User: The target is the uncharacterized HTH-type transcriptional regulator YhcF from Bacillus subtilis.

Target sequence: MDNQFQSSKPIYLQIADQIFYRLVRKELLPGDKLPSVREMAIQTKVNPNTIQRTYSEMERLGIVETRRGQGTFIAEKAEIVDELKDKLTREVLEGFVKQMKELGLTKEEMLEGIKTFTEGG

Starting nanobody, numbered sequentially along its chain: QWQLVESGGGLVQAGGSLRLSCTASGRSIRFTSMGWYRQTAGNEREWVAYIYYLGATEYADSVKGRFTISRDNAKNTVYLQMNSLKPEDTAVYYCAALPFGATALDGEDRVKSWGQGTPVTVSS

Structure prediction before any mutation:
């Protein structure tokens, strides 16, 4: 599988975004250990300094914490993850509504469409 | 949903400095990349600077070295320090909130919220 990065966006941001999506999807949980800087650099084929920057900036945001001699872990503080999930969920809903309006759907048609689709799934 | 309020604009002589502020309400900027755009009469809005939610910054070539964007998440505020101002910097400056994952290259069409604008006039 290709580890594809967009050329238009700093790589350290893209790595952080991937980790953030995994957190929101519950593929990573509070307290989970992230790969070491070296391991992540090998896995992503990215310069270790870039990985170090990613982890440092995520720590500054409170998403991860470094435990001396043990590595980097997802922070135990669930409210930060909940805030991120709420933001991403709202952006998905706003994008959906925008796209459906571009197709000419009314609010009622959007709600009915979601209901029908989720009942089929 | 977002309310973005710009302040700090005004009249300044060429070579002077101004500091613009953009305070958000309704939502936290912690995970939101923020930007500044500007617009002169009869022209499309022009990108000026972005600050990503992780702290990286990018600038339009026309302002590099003169303008500095920064953020204070605790105050829910983004700043634009404008130094060495030129008459061509005269514009209405708009604060912008970007969707998660957006970059400077995604253009203004991806902007989720705009402020009301704060006018800046740089006199000769």

All structures and binding outcomes here are computed predictions, with no experimental measurement behind them. What does the first trial, P99R in the binder's CDR3, do?

Reply: P99R is predicted to impair binding, so the starting design remains the reference. The proline only grazes target E91. An arginine could in principle pair with that glutamate, but the variant cannot be placed reliably on the target, leaving the loss unexplained.

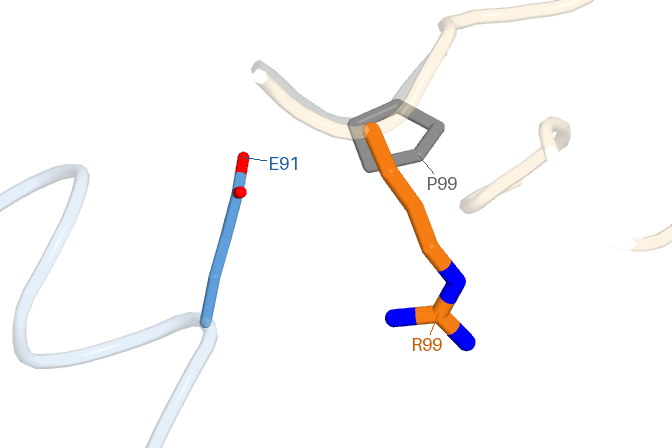
P99R is shown beside target E91, with the old side chain gray, the new one orange and the target residue blue. In every panel, a dashed line is a polar contact in that particular model; the text counts only contacts that most of the models share.

User: What about T103S with L105A, also in CDR3?

Reply: The pair ranks better and becomes the reference. Serine rests against target K9 as threonine does, while alanine gives up most of leucine's contact with target S8. Elsewhere, binder K112 gains packing against target E91. Smaller side chains may let the loop settle differently, but neither substitution can be credited alone.

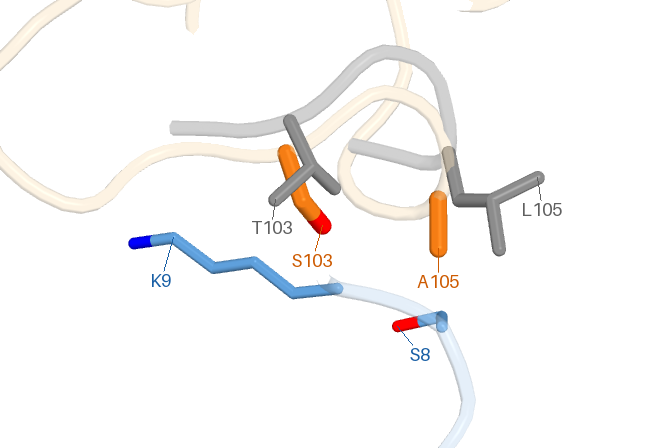
T103S and L105A are shown with target S8 and K9.

User: How do S28F and F31Y in CDR1 fare?

Reply: Computed binding goes down, and both are dropped. Binder S28 brushes target E83, whereas F28 finds no lasting partner. Binder F31 nestles among target L61, I63, I80, E83, L84 and K87; tyrosine loses L61 and K87, and neighboring binder T32 loses its hydrogen bond to K87. This largely nonpolar patch may accommodate a hydroxyl poorly, though S28F could also contribute.

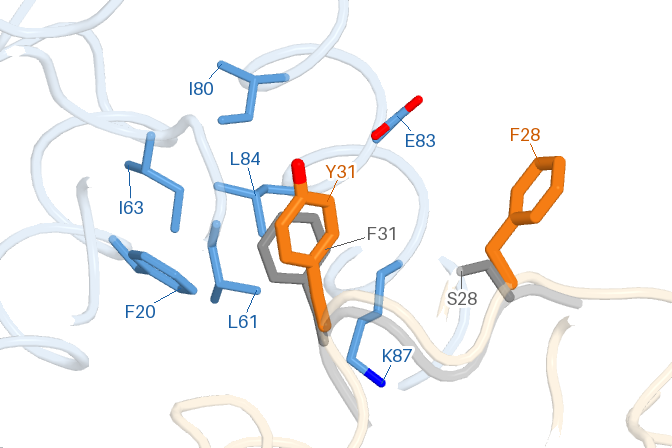
F31Y and S28F are shown with target residues including L61, I80, L84 and K87.

User: And R30Y in CDR1 with A56I in CDR2?

Reply: This trial ranks worse, so the reference stands. Binder R30 lies against target L61 and forms a salt bridge with E83; tyrosine instead hydrogen-bonds to the L61 backbone and touches target I80. Isoleucine still meets target Y12 but lacks alanine's backbone hydrogen bond to it. Either lost polar interaction could matter.

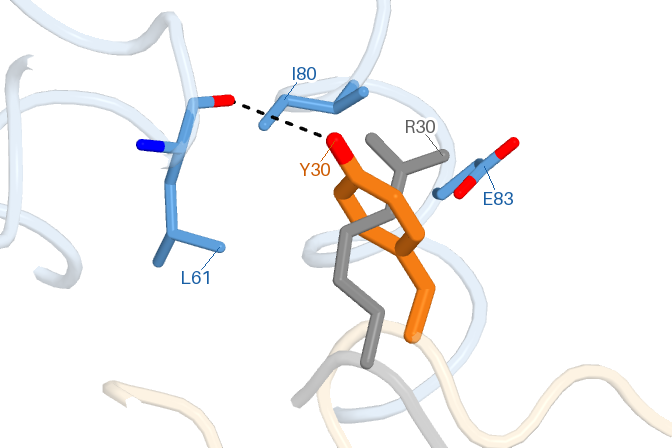
R30Y is shown with target L61, I80 and E83.

User: What happens with L54E in CDR2?

Reply: It ranks far worse and is discarded. The leucine sits against target Y12, L13 and E57, while the glutamate variant has no dependable binding pose. A likely reason is that it removes hydrophobic packing and brings a negative charge close to E57.

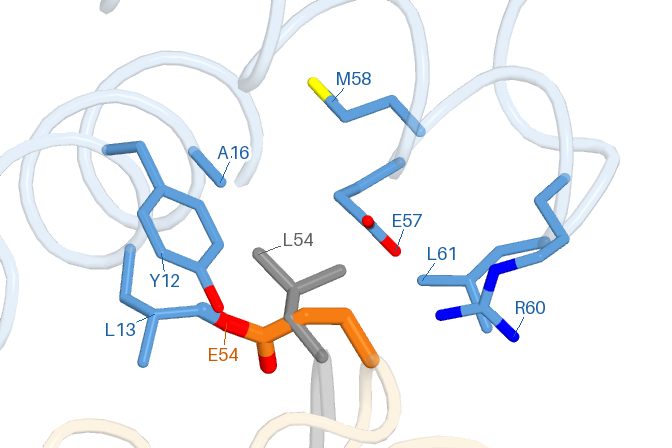
L54E is shown with target residues including Y12, L13, E57 and L61.

User: What does R30I do together with L98Y in CDR3?

Reply: Computed binding goes up, and both enter the reference. Isoleucine gives up the salt bridge to target E83, keeps L61 and adds I80, while binder F31 trades target L61 for F20. Binder position 98 only skims target K87 and E91 before and after. A better hydrophobic fit around CDR1 is plausible, but this trial does not separate the substitutions.

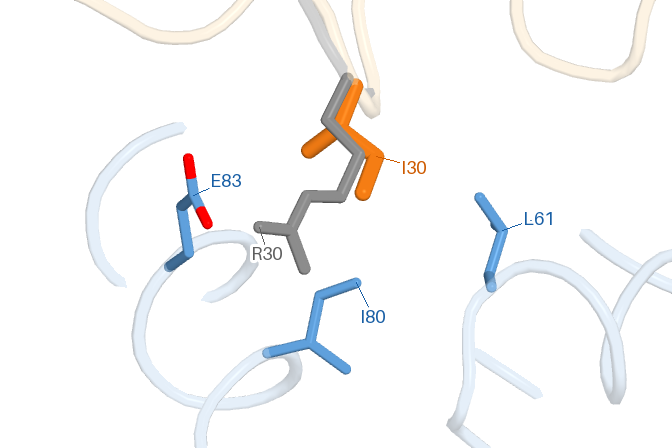
R30I is shown with target L61, I80 and E83.

User: How about I30L with Y53S in CDR2?

Reply: The pair is predicted to impair binding greatly and is not kept. In the reference, binder I30 touches target L61 and I80, and binder Y53 hydrogen-bonds to target D17 while leaning on F20. The variant's placement is too uncertain to assign contacts. Serine is probably too short to do both of tyrosine's jobs, although leucine's different branching may also count.

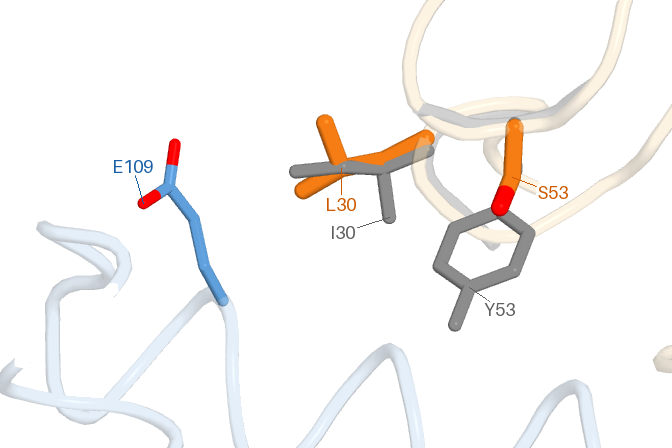
I30L and Y53S are shown with target E109, with the old binder laid onto the new pose.

User: What if P99R is combined with its neighbor F100Y?

Reply: That ranks worse, leaving the reference unchanged. Arginine now packs against target E91, which proline only brushes. Binder F100 contacts target D17, F20, Y21, L84 and L88; tyrosine adds a hydrogen bond to D17 but loses F20 and Y21. The new bond may not repay the lost aromatic packing, though P99R also ranks worse by itself.

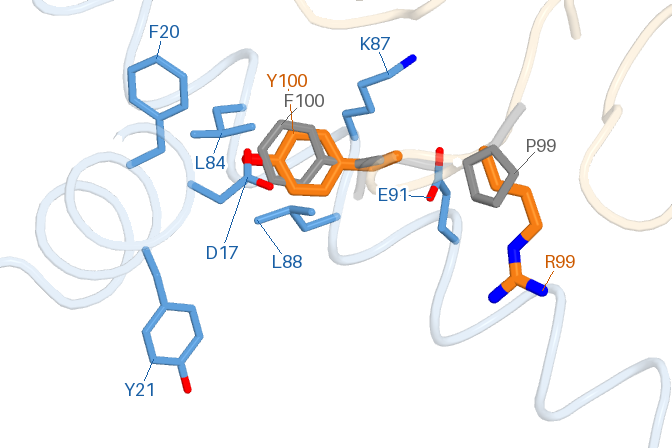
F100Y and P99R are shown with target residues including D17, F20, Y21 and E91.

User: What do the binder's CDR3 substitutions D109E and K112T do?

Reply: They rank slightly better and are carried forward. Neither position holds a steady contact with the target in the reference or the variant, so the contacts do not explain this small gain.

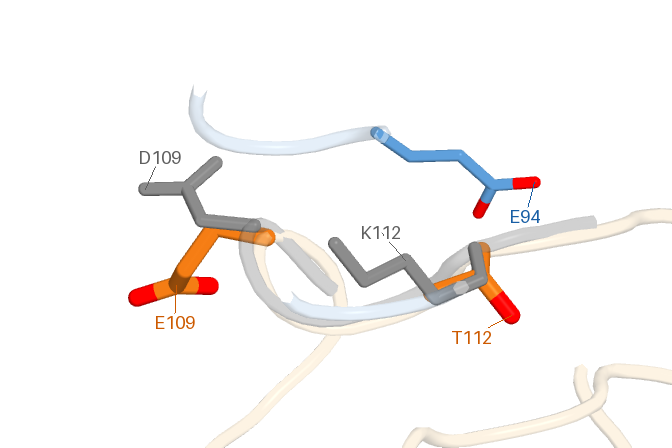
K112T and D109E are shown with target E94.

User: And I30Y with A56Y?

Reply: Computed binding goes down, so neither stays. Binder Y30 keeps target L61 and I80, adds E83 and hydrogen-bonds to the L61 backbone. Binder Y56 spreads across target P10, Y12 and L13 but loses alanine's backbone bond to Y12. Binder Y52 and L54 also lose target P10 and Y12, respectively, suggesting that the added bulk displaces neighbors.

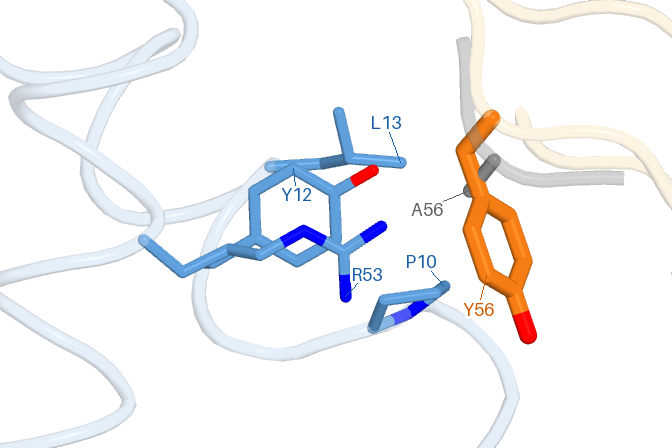
A56Y is shown with target P10, Y12, L13 and R53.

User: How does I30D fare alone?

Reply: It is predicted to impair binding slightly, and isoleucine stays. Aspartate loses the packing against target L61 and I80 and sits near the like-charged E83. This suggests a modest preference for a nonpolar side chain over an acidic one here.

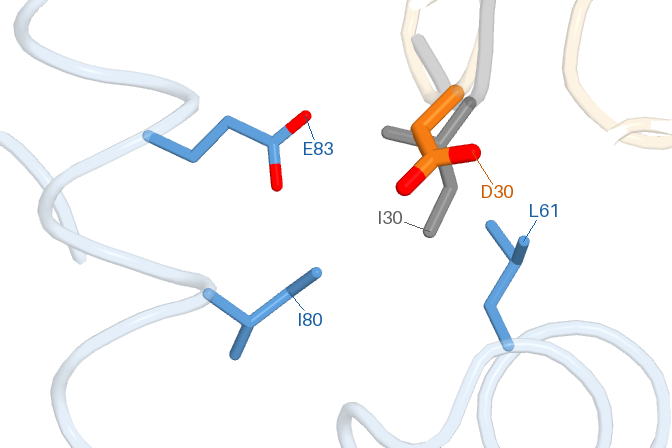
I30D is shown with target L61, I80 and E83.

User: What about R27Q in CDR1?

Reply: It ranks about the same, and the reference keeps arginine. Both side chains lie against target R90. Glutamine gives up a salt bridge with target E94 but also removes a positive charge beside R90, so the effects may cancel.

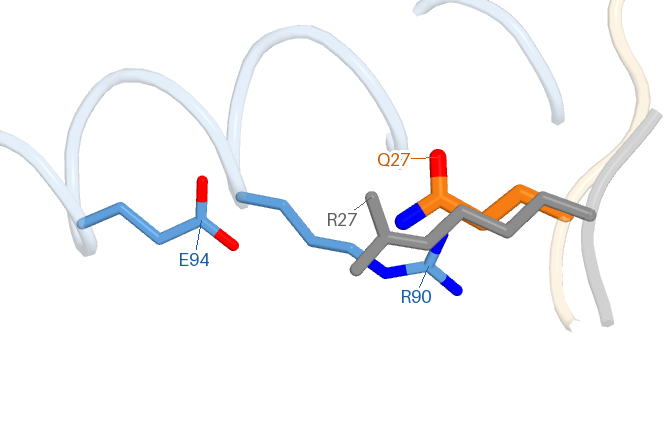
R27Q is shown with target R90 and E94.

User: What happens when A105L and E109D restore those starting binder residues?

Reply: Computed binding is essentially unchanged, and the reference holds. Leucine regains the packing on target S8 that alanine mostly lacks, and binder position 109 still has no steady partner. Binder S103 swaps its contact with target K9 for a hydrogen bond to the S8 backbone, possibly an even exchange.

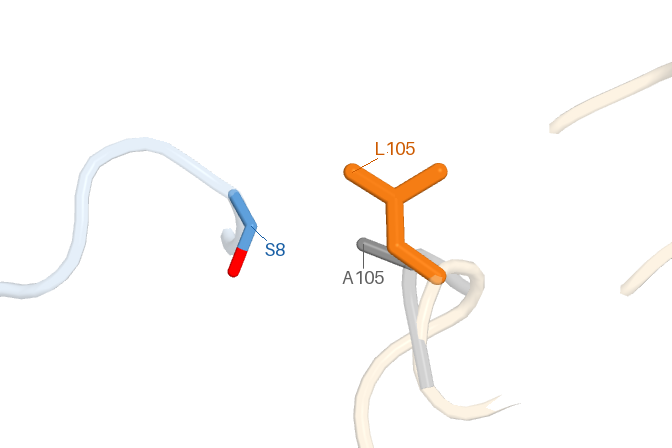
A105L is shown with target S8.

User: And A105T on its own?

Reply: It ranks level with the reference and is not adopted. Threonine meets target S8 more fully than alanine, but binder S103 loses target K9 and binder A56 loses its backbone bond to target Y12. Closer contact with S8 seems to bring little net benefit.

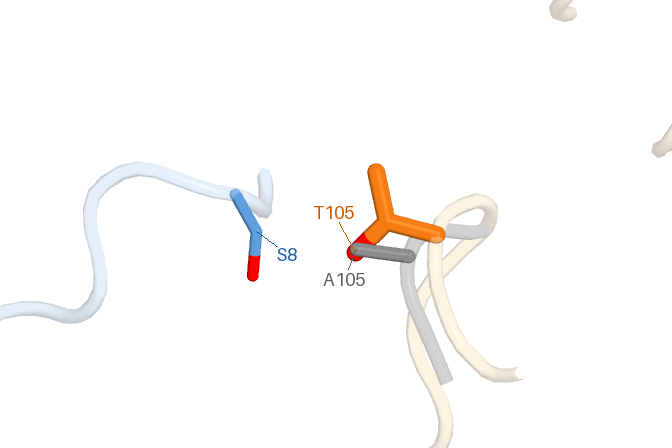
A105T is shown with target S8.

User: What does S33D in CDR1 do?

Reply: It is predicted to improve binding slightly and joins the reference. Neither serine nor aspartate contacts the target consistently. Elsewhere, binder A102 gains a backbone hydrogen bond to target K9, while binder L54 and A56 lose contact with target Y12. The benefit is presumably indirect, perhaps through a shift of the loops.

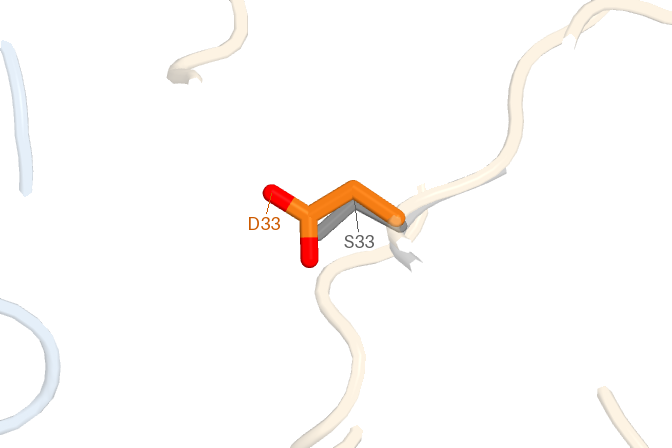
S33D is shown with no target residue close enough to be drawn.

User: How do F31L and P99Y fare together?

Reply: They rank worse and are set aside. Binder F31 reaches target F20, I80, L84 and K87, whereas leucine retains only L84 and K87. Tyrosine rests on target E91 as proline now does, and binder S28 loses its hydrogen bond to target E83. Leucine may underfill the patch, but P99Y could share responsibility.

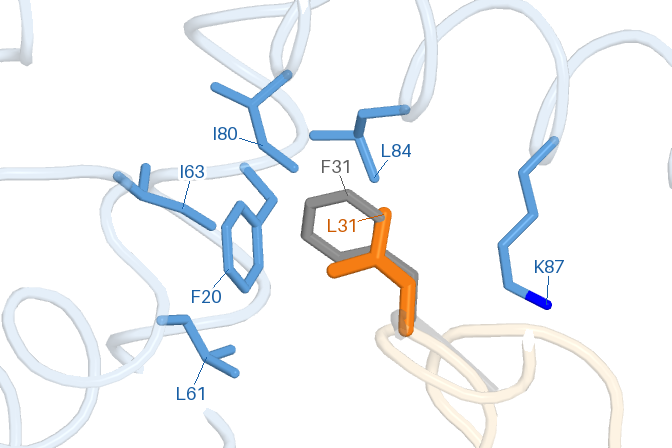
F31L is shown with target residues including F20, I80, L84 and K87.

User: Which design is best overall, and what does this target want from a binder?

Reply: The best design carries R30I, S33D, L98Y, T103S, L105A, D109E and K112T. It ranks far better than the start, and its interface is predicted with moderate confidence.

Final sequence: QWQLVESGGGLVQAGGSLRLSCTASGRSIIFTDMGWYRQTAGNEREWVAYIYYLGATEYADSVKGRFTISRDNAKNTVYLQMNSLKPEDTAVYYCAAYPFGASAADGEERVTSWGQGTPVTVSS

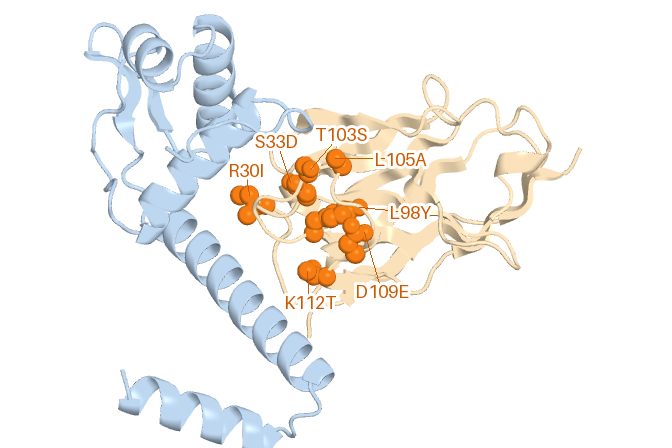
The whole final complex is shown with the target pale blue, the binder pale orange and the side chains that differ from the start as orange spheres.

The predictions favor hydrophobic side chains from all three binder loops against the target's helices. Binder F31 covers target F20, I80, L84 and K87, with binder I30 nearby on target L61. Binder L54 meets target L13, E57 and L61, and binder F100 lies against target F20, Y21, L84 and L88. Binder Y53 offers both a ring for target F20 and a hydrogen bond for D17.

Around this core, the small polar binder residues S28 and T32 hydrogen-bond to target E83 and K87, and the CDR3 backbone bonds to target K9 and E91. Binder positions 27 and 105 appear tolerant of the alternatives tried.

The predictions disfavor an acidic residue at binder position 54 strongly and at position 30 mildly, as well as arginine at 99. They also lean against adding hydroxyls to F31 or F100, shrinking F31 or Y53, and enlarging A56, though those cautions rest on paired substitutions.